Client: My target is the major sperm protein of Strongyloidea nematodes, possibly a single domain of it: MEYVMRTARSSRGISRDREPGCTCCCHLKSAVTISPRSAHFKKEGGLSTHNIMNISKIRLAIKITCSDNTLYRVTPVYAIVEPEEVIVLNIGRIEGEAKKDRLGILMIDYSGTGNAKEAFKRTDLRPVTINIPLIVKEN

My starting antibody Fv is: VH: QVQLVQSGAEVKKPGSSVKVSCKASGGTLSFSYVSWVRQAPGQGLEWMGRIFVDAGVTNYAQKFQGRVTITADKSTSTAYMELSSLRSEDTAVYYCARKLLKTANTTHERFYWGQGTLVTVSS VL: DIQMTQSPSSVSASVGDRVTITCRASQGISKYLAWYQQTPGKAPKLLIYAASKLQSGVPSRFSGSGSGTDFTLTISSLQPEDFATYYCQQDYQDTYTFGPGTKVDIK

Backbone model:
Amino acid sequence: MEYVMRTARSSRGISRDREPGCTCCCHLKSAVTISPRSAHFKKEGGLSTHNIMNISKIRLAIKITCSDNTLYRVTPVYAIVEPEEVIVLNIGRIEGEAKKDRLGILMIDYSGTGNAKEAFKRTDLRPVTINIPLIVKEN
Amino acid sequence: QVQLVQSGAEVKKPGSSVKVSCKASGGTLSFSYVSWVRQAPGQGLEWMGRIFVDAGVTNYAQKFQGRVTITADKSTSTAYMELSSLRSEDTAVYYCARKLLKTANTTHERFYWGQGTLVTVSS
Amino acid sequence: DIQMTQSPSSVSASVGDRVTITCRASQGISKYLAWYQQTPGKAPKLLIYAASKLQSGVPSRFSGSGSGTDFTLTISSLQPEDFATYYCQQDYQDTYTFGPGTKVDIK
Repeated sequence: MEYVMRTARSSRGISRDREPGCTCCCHLKSAVTISPRSAHFKKEGGLSTHNIMNISKIRLAIKITCSDNTLYRVTPVYAIVEPEEVIVLNIGRIEGEAKKDRLGILMIDYSGTGNAKEAFKRTDLRPVTINIPLIVKEN
Repeated sequence: QVQLVQSGAEVKKPGSSVKVSCKASGGTLSFSYVSWVRQAPGQGLEWMGRIFVDAGVTNYAQKFQGRVTITADKSTSTAYMELSSLRSEDTAVYYCARKLLKTANTTHERFYWGQGTLVTVSS
Repeated sequence: DIQMTQSPSSVSASVGDRVTITCRASQGISKYLAWYQQTPGKAPKLLIYAASKLQSGVPSRFSGSGSGTDFTLTISSLQPEDFATYYCQQDYQDTYTFGPGTKVDIK
């Protein structure tokens, strides 16, 4: 649907269009580079550290979601990522049985003065999501 | 403290290629763009292109599209610029310039320039 | 690619003078404009980024203003070491562009 392409004001009809990517998928997904793209843990738990790099001129508000909020802790849960800014995402896992999970990085184009938590309080949001696999190694 | 150290001066014949290196001494090229800028004798600065090192994504000025290739080797912290089909008007000093992404407490120098590399193209 | 122009192409001024250099972009670039200083034989030095933000270590006599398409670099009281060529640069798009330069001669 057109909405996914326009939810973060990327190519939105509010008159000030941002050219979508060449595929009209989600130009917000191309606005960031995330490294590493997957998180690896032992059953005993551990910590995984990721860089979220905003390589665009779009001011981003992000929110982190997880498929299992009892096994995983993340810092930060909300953040503003300014144009050409990098932030660190830390993912911690407590001890538990091996299973696959995912972390969602929800992103919106945000030009307001509030923090990221305020940005995500609106009910009309349709964020663009990048998923990070949370993988548990057997050793 | 990071320095950008470029390879030495070169003399080239028309029609050949040149590859100039730019090494980050005492650090890494991660989290940064590296641009290449040239300056012909007595002339202004001319931006050629850039690479975002972490993703290997490049962008080139229209004038150099098809003749310039910019690369980076993260393991050696070195960026490269190769210019092909050289002509006498490509005689210039070639600079690499680095722009780091900002962090939450960005109070450090984010912009660095190499010392320049003279490339002379003569028959 | 976005075209950049500068005015004047050169200026002669005395120590203590106020010098103003202008830069114009062929399209809107918001505040994504930098000013560089270059003395002969040396690499360029960043003075101003984001149109008006002073780079660390740059004397406060340098200031920048403007947004959109029209930008200004001001030297409030010219010093002997300010003899140089000054370039604006847009870093709005994925392809950057320098202006042609303004030479400032001390007289």

Where is the site?

Consultant: It covers target strand residues Thr33, Asn51, Met53, Asn54 and Glu84 through Ile87, plus loop residues Ile55, Lys57 and Pro83. Numbering is sequential along each chain, with HC marking the antibody's heavy chain and LC its light chain. All structures here are models, so every binding effect is a prediction, not a measurement.

Client: What does HC L101R + HC K102E do?

Consultant: In CDR-H3, HC Leu101 rests against target Met53, Glu84 and Val86, while HC Lys102 touches Glu85 and forms backbone-to-backbone hydrogen bonds with Glu84 and Val86. Predicted affinity decreases sharply, and no reliable bound structure emerges. Arginine may suit the nonpolar contacts poorly, and glutamate may repel the target's glutamates.

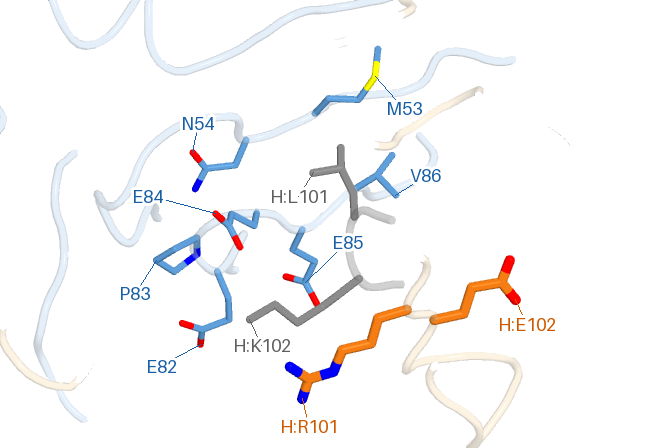
HC L101R + HC K102E overlaid on the incumbent's pose near target Met53 and Glu84 to Val86, with old side chains gray, new ones orange and target residues blue. Only one of the repeated predictions is pictured each time, with dashes for its possible hydrogen bonds; some don't hold up in repeat predictions, and the text doesn't count them.

Client: And HC L101W + LC Y32S?

Consultant: This replaces the same leucine and CDR-L1's Tyr32, which lies against target Lys57. The calculation strongly disfavors the mutant and cannot place it reliably. Tryptophan may be too bulky, or serine too small to cover the lysine.

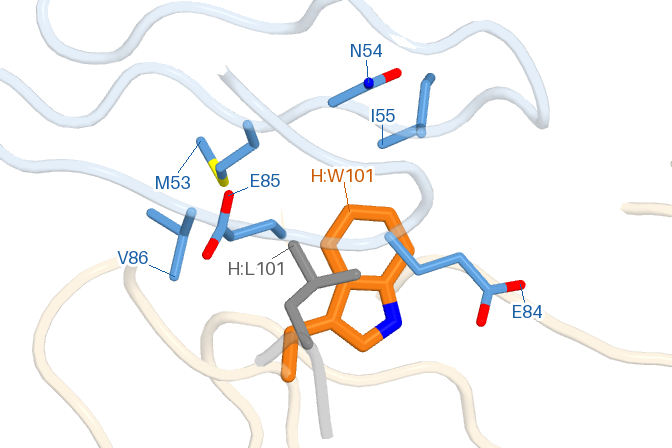
HC L101W overlaid on the incumbent's pose, among target Met53, Glu84 and Val86.

Client: What about HC L101K alone?

Consultant: Only the leucine touching target Met53, Glu84 and Val86 changes. Predicted binding is far weaker, again without a dependable structure. Despite the nearby glutamate, a positive charge apparently cannot replace leucine's nonpolar packing.

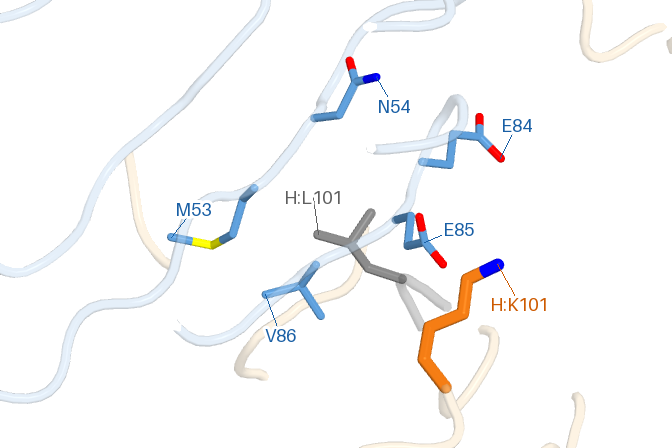
HC L101K overlaid on the incumbent's pose, beside target Met53, Glu84 and Val86.

Client: How does HC F31N + LC S30G fare?

Consultant: HC Phe31, in CDR-H1, covers target Asn51, Met53 and Val86; LC Ser30 has no consistent contact. The predicted effect is negative. HC Asn31 only grazes Asn51 and Met53. Elsewhere, HC Ala104 gains a backbone hydrogen bond to target Glu85, and HC Lys99 no longer sits close to target Lys57, but lost hydrophobic coverage probably outweighs both.

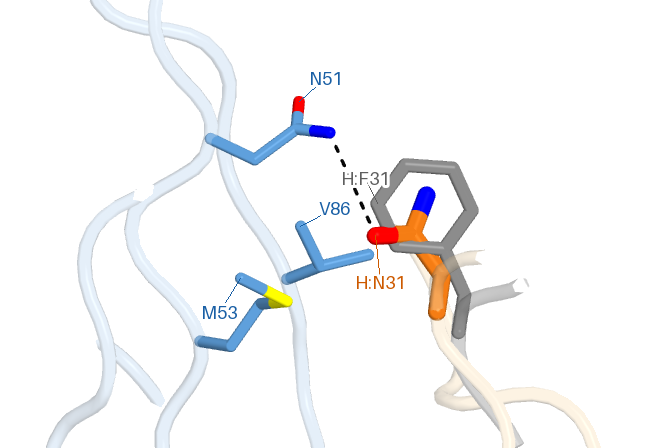
HC F31N with target Asn51, Met53 and Val86.

Client: What happens with HC F52G + HC A55V + HC L101R?

Consultant: In CDR-H2, HC Phe52 contacts target Thr33, Met53 and Ile55, and HC Ala55 brushes Thr33; HC Leu101 meets Met53 too. The combination is predicted to be highly deleterious and yields no trustworthy complex. Removing two hydrophobic partners of Met53 is a plausible cause.

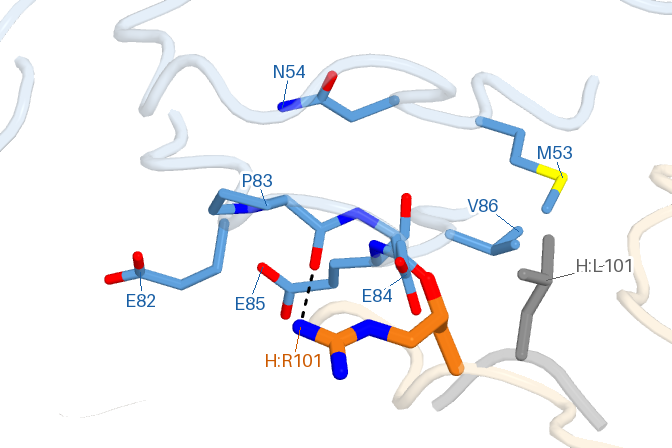
HC L101R near target Met53, Glu84 and Val86.

Client: And HC F31Q + HC K99T + LC D91F?

Consultant: Besides HC Phe31 over target Asn51, Met53 and Val86, this replaces HC Lys99, which forms a salt bridge with target Glu84, and LC Asp91, whose backbone hydrogen-bonds to target Lys57. Predicted affinity decreases steeply, with the binding geometry left uncertain. Both packing and charge pairing may suffer.

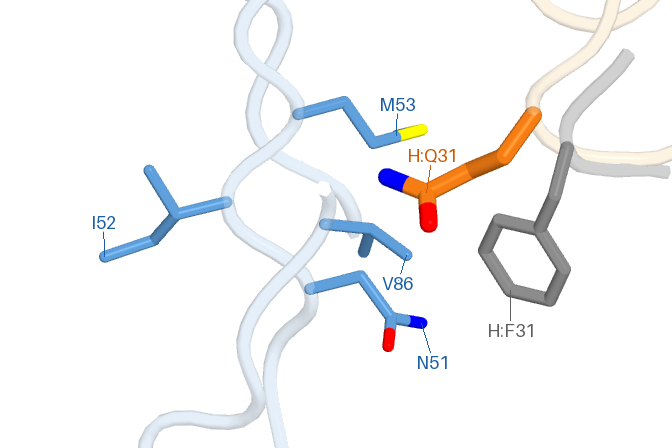
HC F31Q overlaid on the incumbent's pose, near target Asn51, Met53 and Val86.

Client: How about HC F31L + LC Y32W + LC L33V?

Consultant: HC Phe31 covers that same patch, LC Tyr32 meets target Lys57, and LC Leu33 has no regular contact. Predicted binding is stronger, making this mutant the incumbent. HC Leu31 keeps only the Met53 contact, and HC Lys102 stops packing against target Glu85. However, LC Trp32 reaches both Lys57 and Pro83, and LC Asp91 gains a salt bridge to Lys57. The broader ring may help seat that lysine, though no change is isolated.

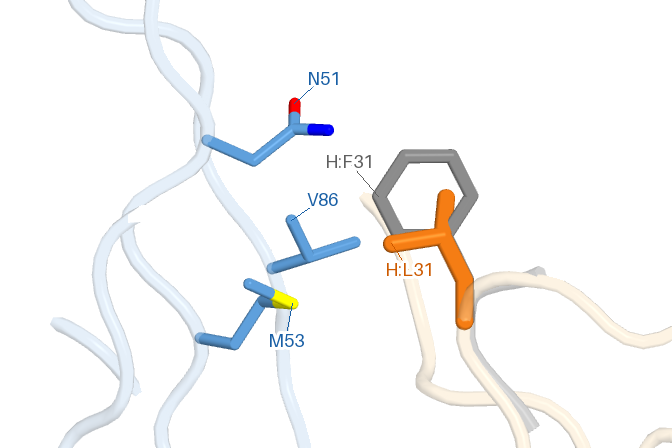
HC F31L with target Asn51, Met53 and Val86.

Client: What does HC F52Y + HC K99H do from there?

Consultant: HC Phe52 lies against target Thr33, Met53 and Ile55, and HC Lys99 pairs with target Glu84. The predicted effect is strongly negative, with no convincing bound arrangement. Mostly neutral histidine would probably forfeit the salt bridge, and tyrosine's hydroxyl may fit poorly.

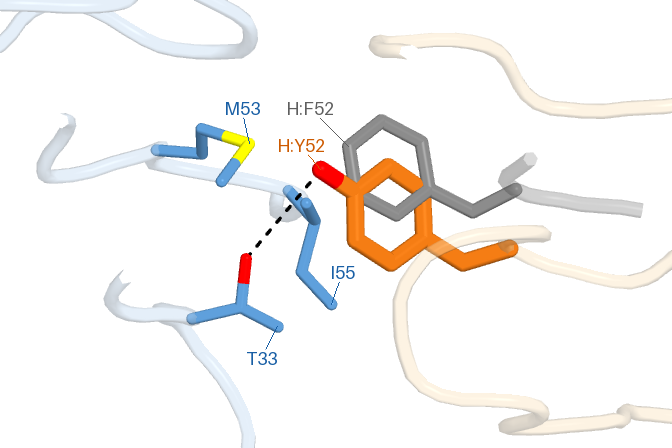
HC F52Y with target Thr33, Met53 and Ile55.

Client: And HC D54N + HC T106D + LC Y92L?

Consultant: HC Asp54 contacts target Met53, HC Thr106 has no lasting contact, and LC Tyr92 skims target Lys57. This mutant is heavily disfavored by the calculation. HC Asn54 still meets Met53, and LC Leu92 brushes target Ile14 and Lys57. The antibody repositions, losing HC Tyr33's packing against Ile55 and HC Phe52's against Met53. Those losses may matter, but their trigger is unclear.

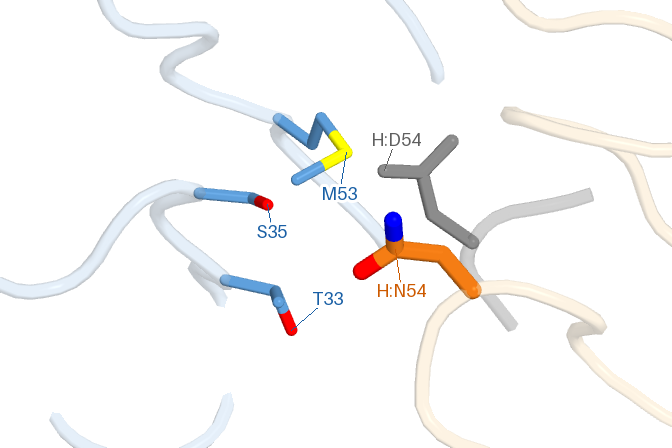
HC D54N near target Thr33, Ser35 and Met53.

Client: What about HC T103H + LC W32E?

Consultant: HC Thr103 lightly touches target Glu85 and Val86, while LC Trp32 spans target Lys57 and Pro83. Predicted affinity decreases. HC His103 settles against Val86, and LC Glu32 forms a salt bridge with Lys57 but loses Pro83. An exposed ion pair may be worth less than the ring's coverage, though histidine could share responsibility.

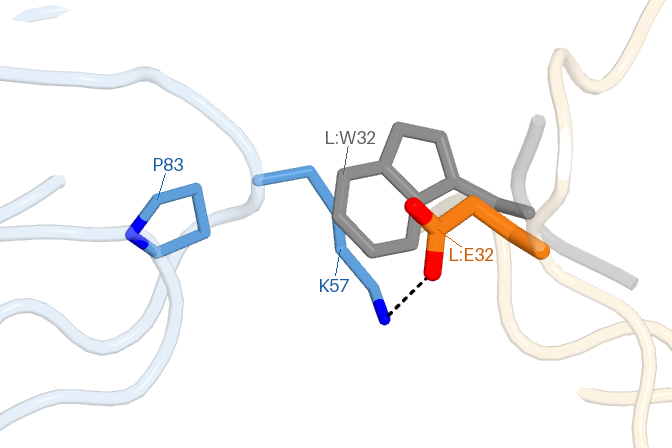
LC W32E with target Lys57 and Pro83.

Client: How does HC A104P + HC T107P fare?

Consultant: HC Ala104 just reaches target Glu85, and HC Thr107 has no stable contact. The pair is predicted to be beneficial and joins the incumbent. The binding orientation adjusts, with HC Pro104 against target Glu85 and Ile87, while HC Pro107 stays off the target. Added packing or a stiffer CDR-H3 could explain the gain.

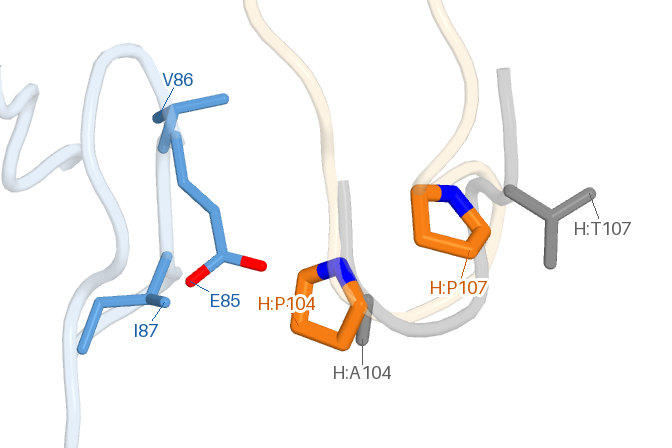
HC A104P + HC T107P near target Glu85, Val86 and Ile87, with the previous binder overlaid on the new pose.

Client: And HC T103W + LC Y96F?

Consultant: HC Thr103 grazes target Glu85 and Val86, and LC Tyr96 grazes target Glu84. Predicted affinity is essentially unchanged, so the incumbent stays. HC Trp103 contacts Val86 and Val88, while LC Phe96 loses touch. The antibody also moves, costing contacts the incumbent has: HC Leu31 with Val86, HC Tyr33 with Glu84, and HC Lys102's hydrogen bond to the backbone of target Pro83. Gains and losses seem to cancel.

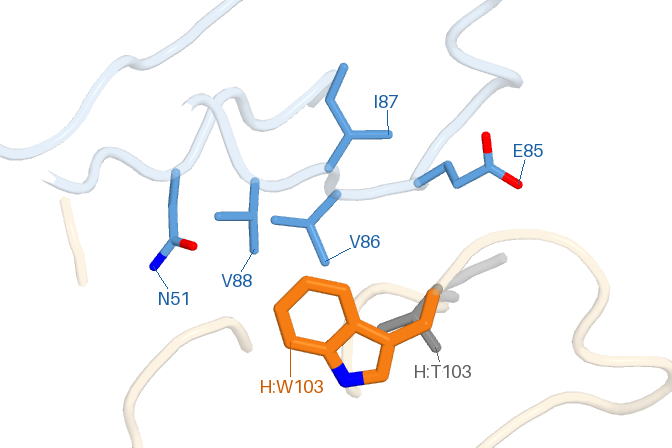
HC T103W near target Glu85, Val86 and Val88.

Client: What happens with HC L31G + HC K102A + LC D91T?

Consultant: HC Leu31 covers target Met53 and Val86, HC Lys102 runs along target Pro83 through Val86, and LC Asp91 holds target Lys57. Predicted binding is much weaker, and no credible complex forms in the model. Alanine could retain the backbone hydrogen bonds, so lost side-chain packing and charges are likelier causes.

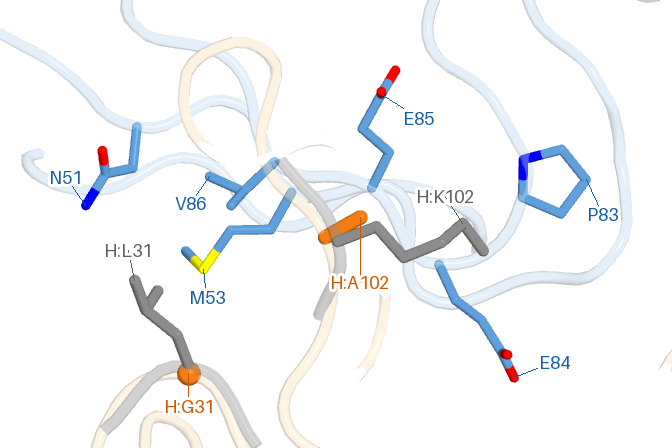
HC K102A + HC L31G overlaid on the incumbent's pose, near target Met53 and Pro83 to Val86.

Client: What about HC F52L alone?

Consultant: The phenylalanine touches target Thr33, Met53 and Ile55. The change is predicted to be neutral and is not kept. HC Leu52 retains only Thr33, HC Leu31 trades Met53 for Asn51, and HC Tyr33 loses both its Glu84 contact and its hydrogen bond to the Ile55 backbone. The contacts do not explain why this costs so little.

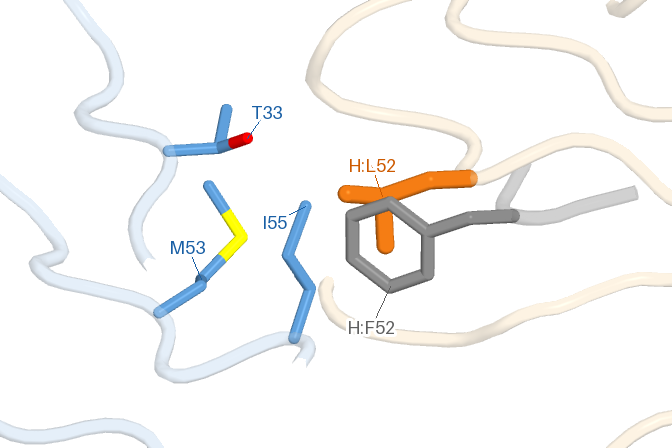
HC F52L with target Thr33, Met53 and Ile55.

Client: And HC L101A?

Consultant: This shortens the leucine lying against target Met53, Glu84 and Val86. Its predicted effect is severely negative. Alanine keeps Met53 and Val86 but loses Glu84, and the antibody resettles. HC Ala55 gains packing against target Thr33, while HC Leu31 and HC Tyr33 change contacts as in the neutral HC F52L mutant. That points to the missing leucine bulk as the likely cost.

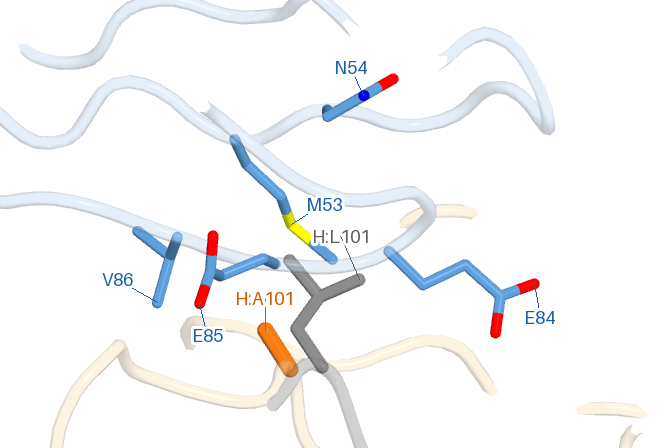
HC L101A with target Met53, Glu84 and Val86.

Client: How about HC Y33F?

Consultant: HC Tyr33, in CDR-H1, lies against target Ile55 and Glu84 and hydrogen-bonds to the Ile55 backbone. Predicted affinity increases, and this mutant becomes the incumbent. Phenylalanine keeps both packing contacts without the hydrogen bond. Perhaps that bond never repays the cost of stripping water from the hydroxyl.

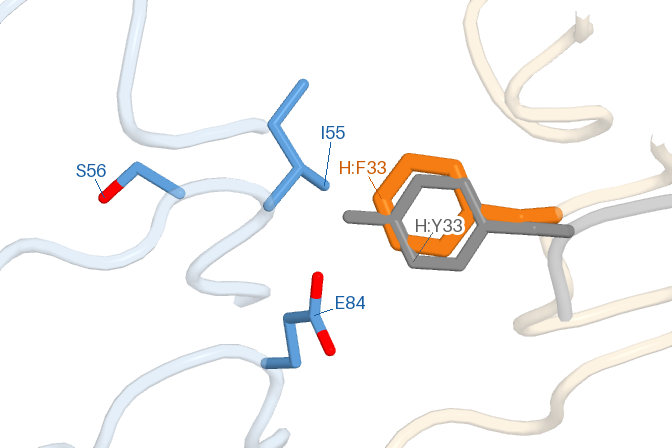
HC Y33F with target Ile55, Ser56 and Glu84.

Client: Which design is best overall?

Consultant: This one, carrying HC F31L + HC Y33F + HC A104P + HC T107P + LC Y32W + LC L33V. Its predicted binding is far stronger than the starting antibody's, and its interface is modeled with confidence: VH: QVQLVQSGAEVKKPGSSVKVSCKASGGTLSLSFVSWVRQAPGQGLEWMGRIFVDAGVTNYAQKFQGRVTITADKSTSTAYMELSSLRSEDTAVYYCARKLLKTPNTPHERFYWGQGTLVTVSS VL: DIQMTQSPSSVSASVGDRVTITCRASQGISKWVAWYQQTPGKAPKLLIYAASKLQSGVPSRFSGSGSGTDFTLTISSLQPEDFATYYCQQDYQDTYTFGPGTKVDIK

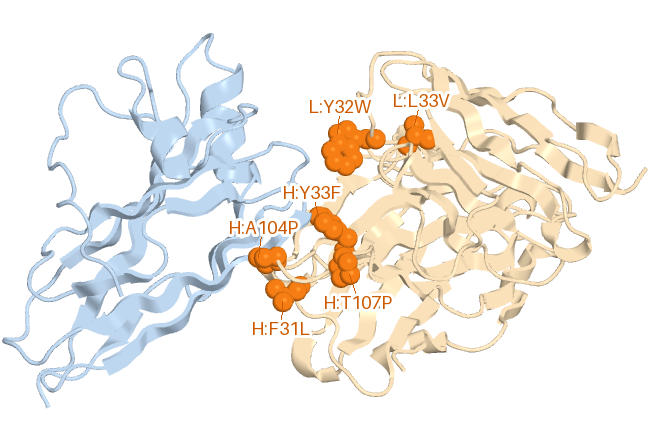
The whole final complex, with the target pale blue, the binder pale orange and side chains that differ from the start as orange spheres.

Client: So what does this target want?

Consultant: The predictions favor nonpolar coverage of target Met53, Ile55 and Val86. The clearest preference is leucine at HC 101, where lysine and alanine are each strongly disfavored alone. Around it, they favor leucine at HC 31, phenylalanine at HC 33, and phenylalanine or leucine at HC 52.

Along target Glu84 to Ile87, the favored design keeps HC Lys99's salt bridge and HC Lys102's backbone pairing, with prolines at HC 104 and 107. At target Lys57 and Pro83, it uses LC Trp32's broad ring beside LC Asp91's negative charge. These preferences come from combined changes and are less certain.

The predictions argue against adding charge to the hydrophobic patch, shrinking HC 101, making HC 31 polar, or trading good packing for a salt bridge.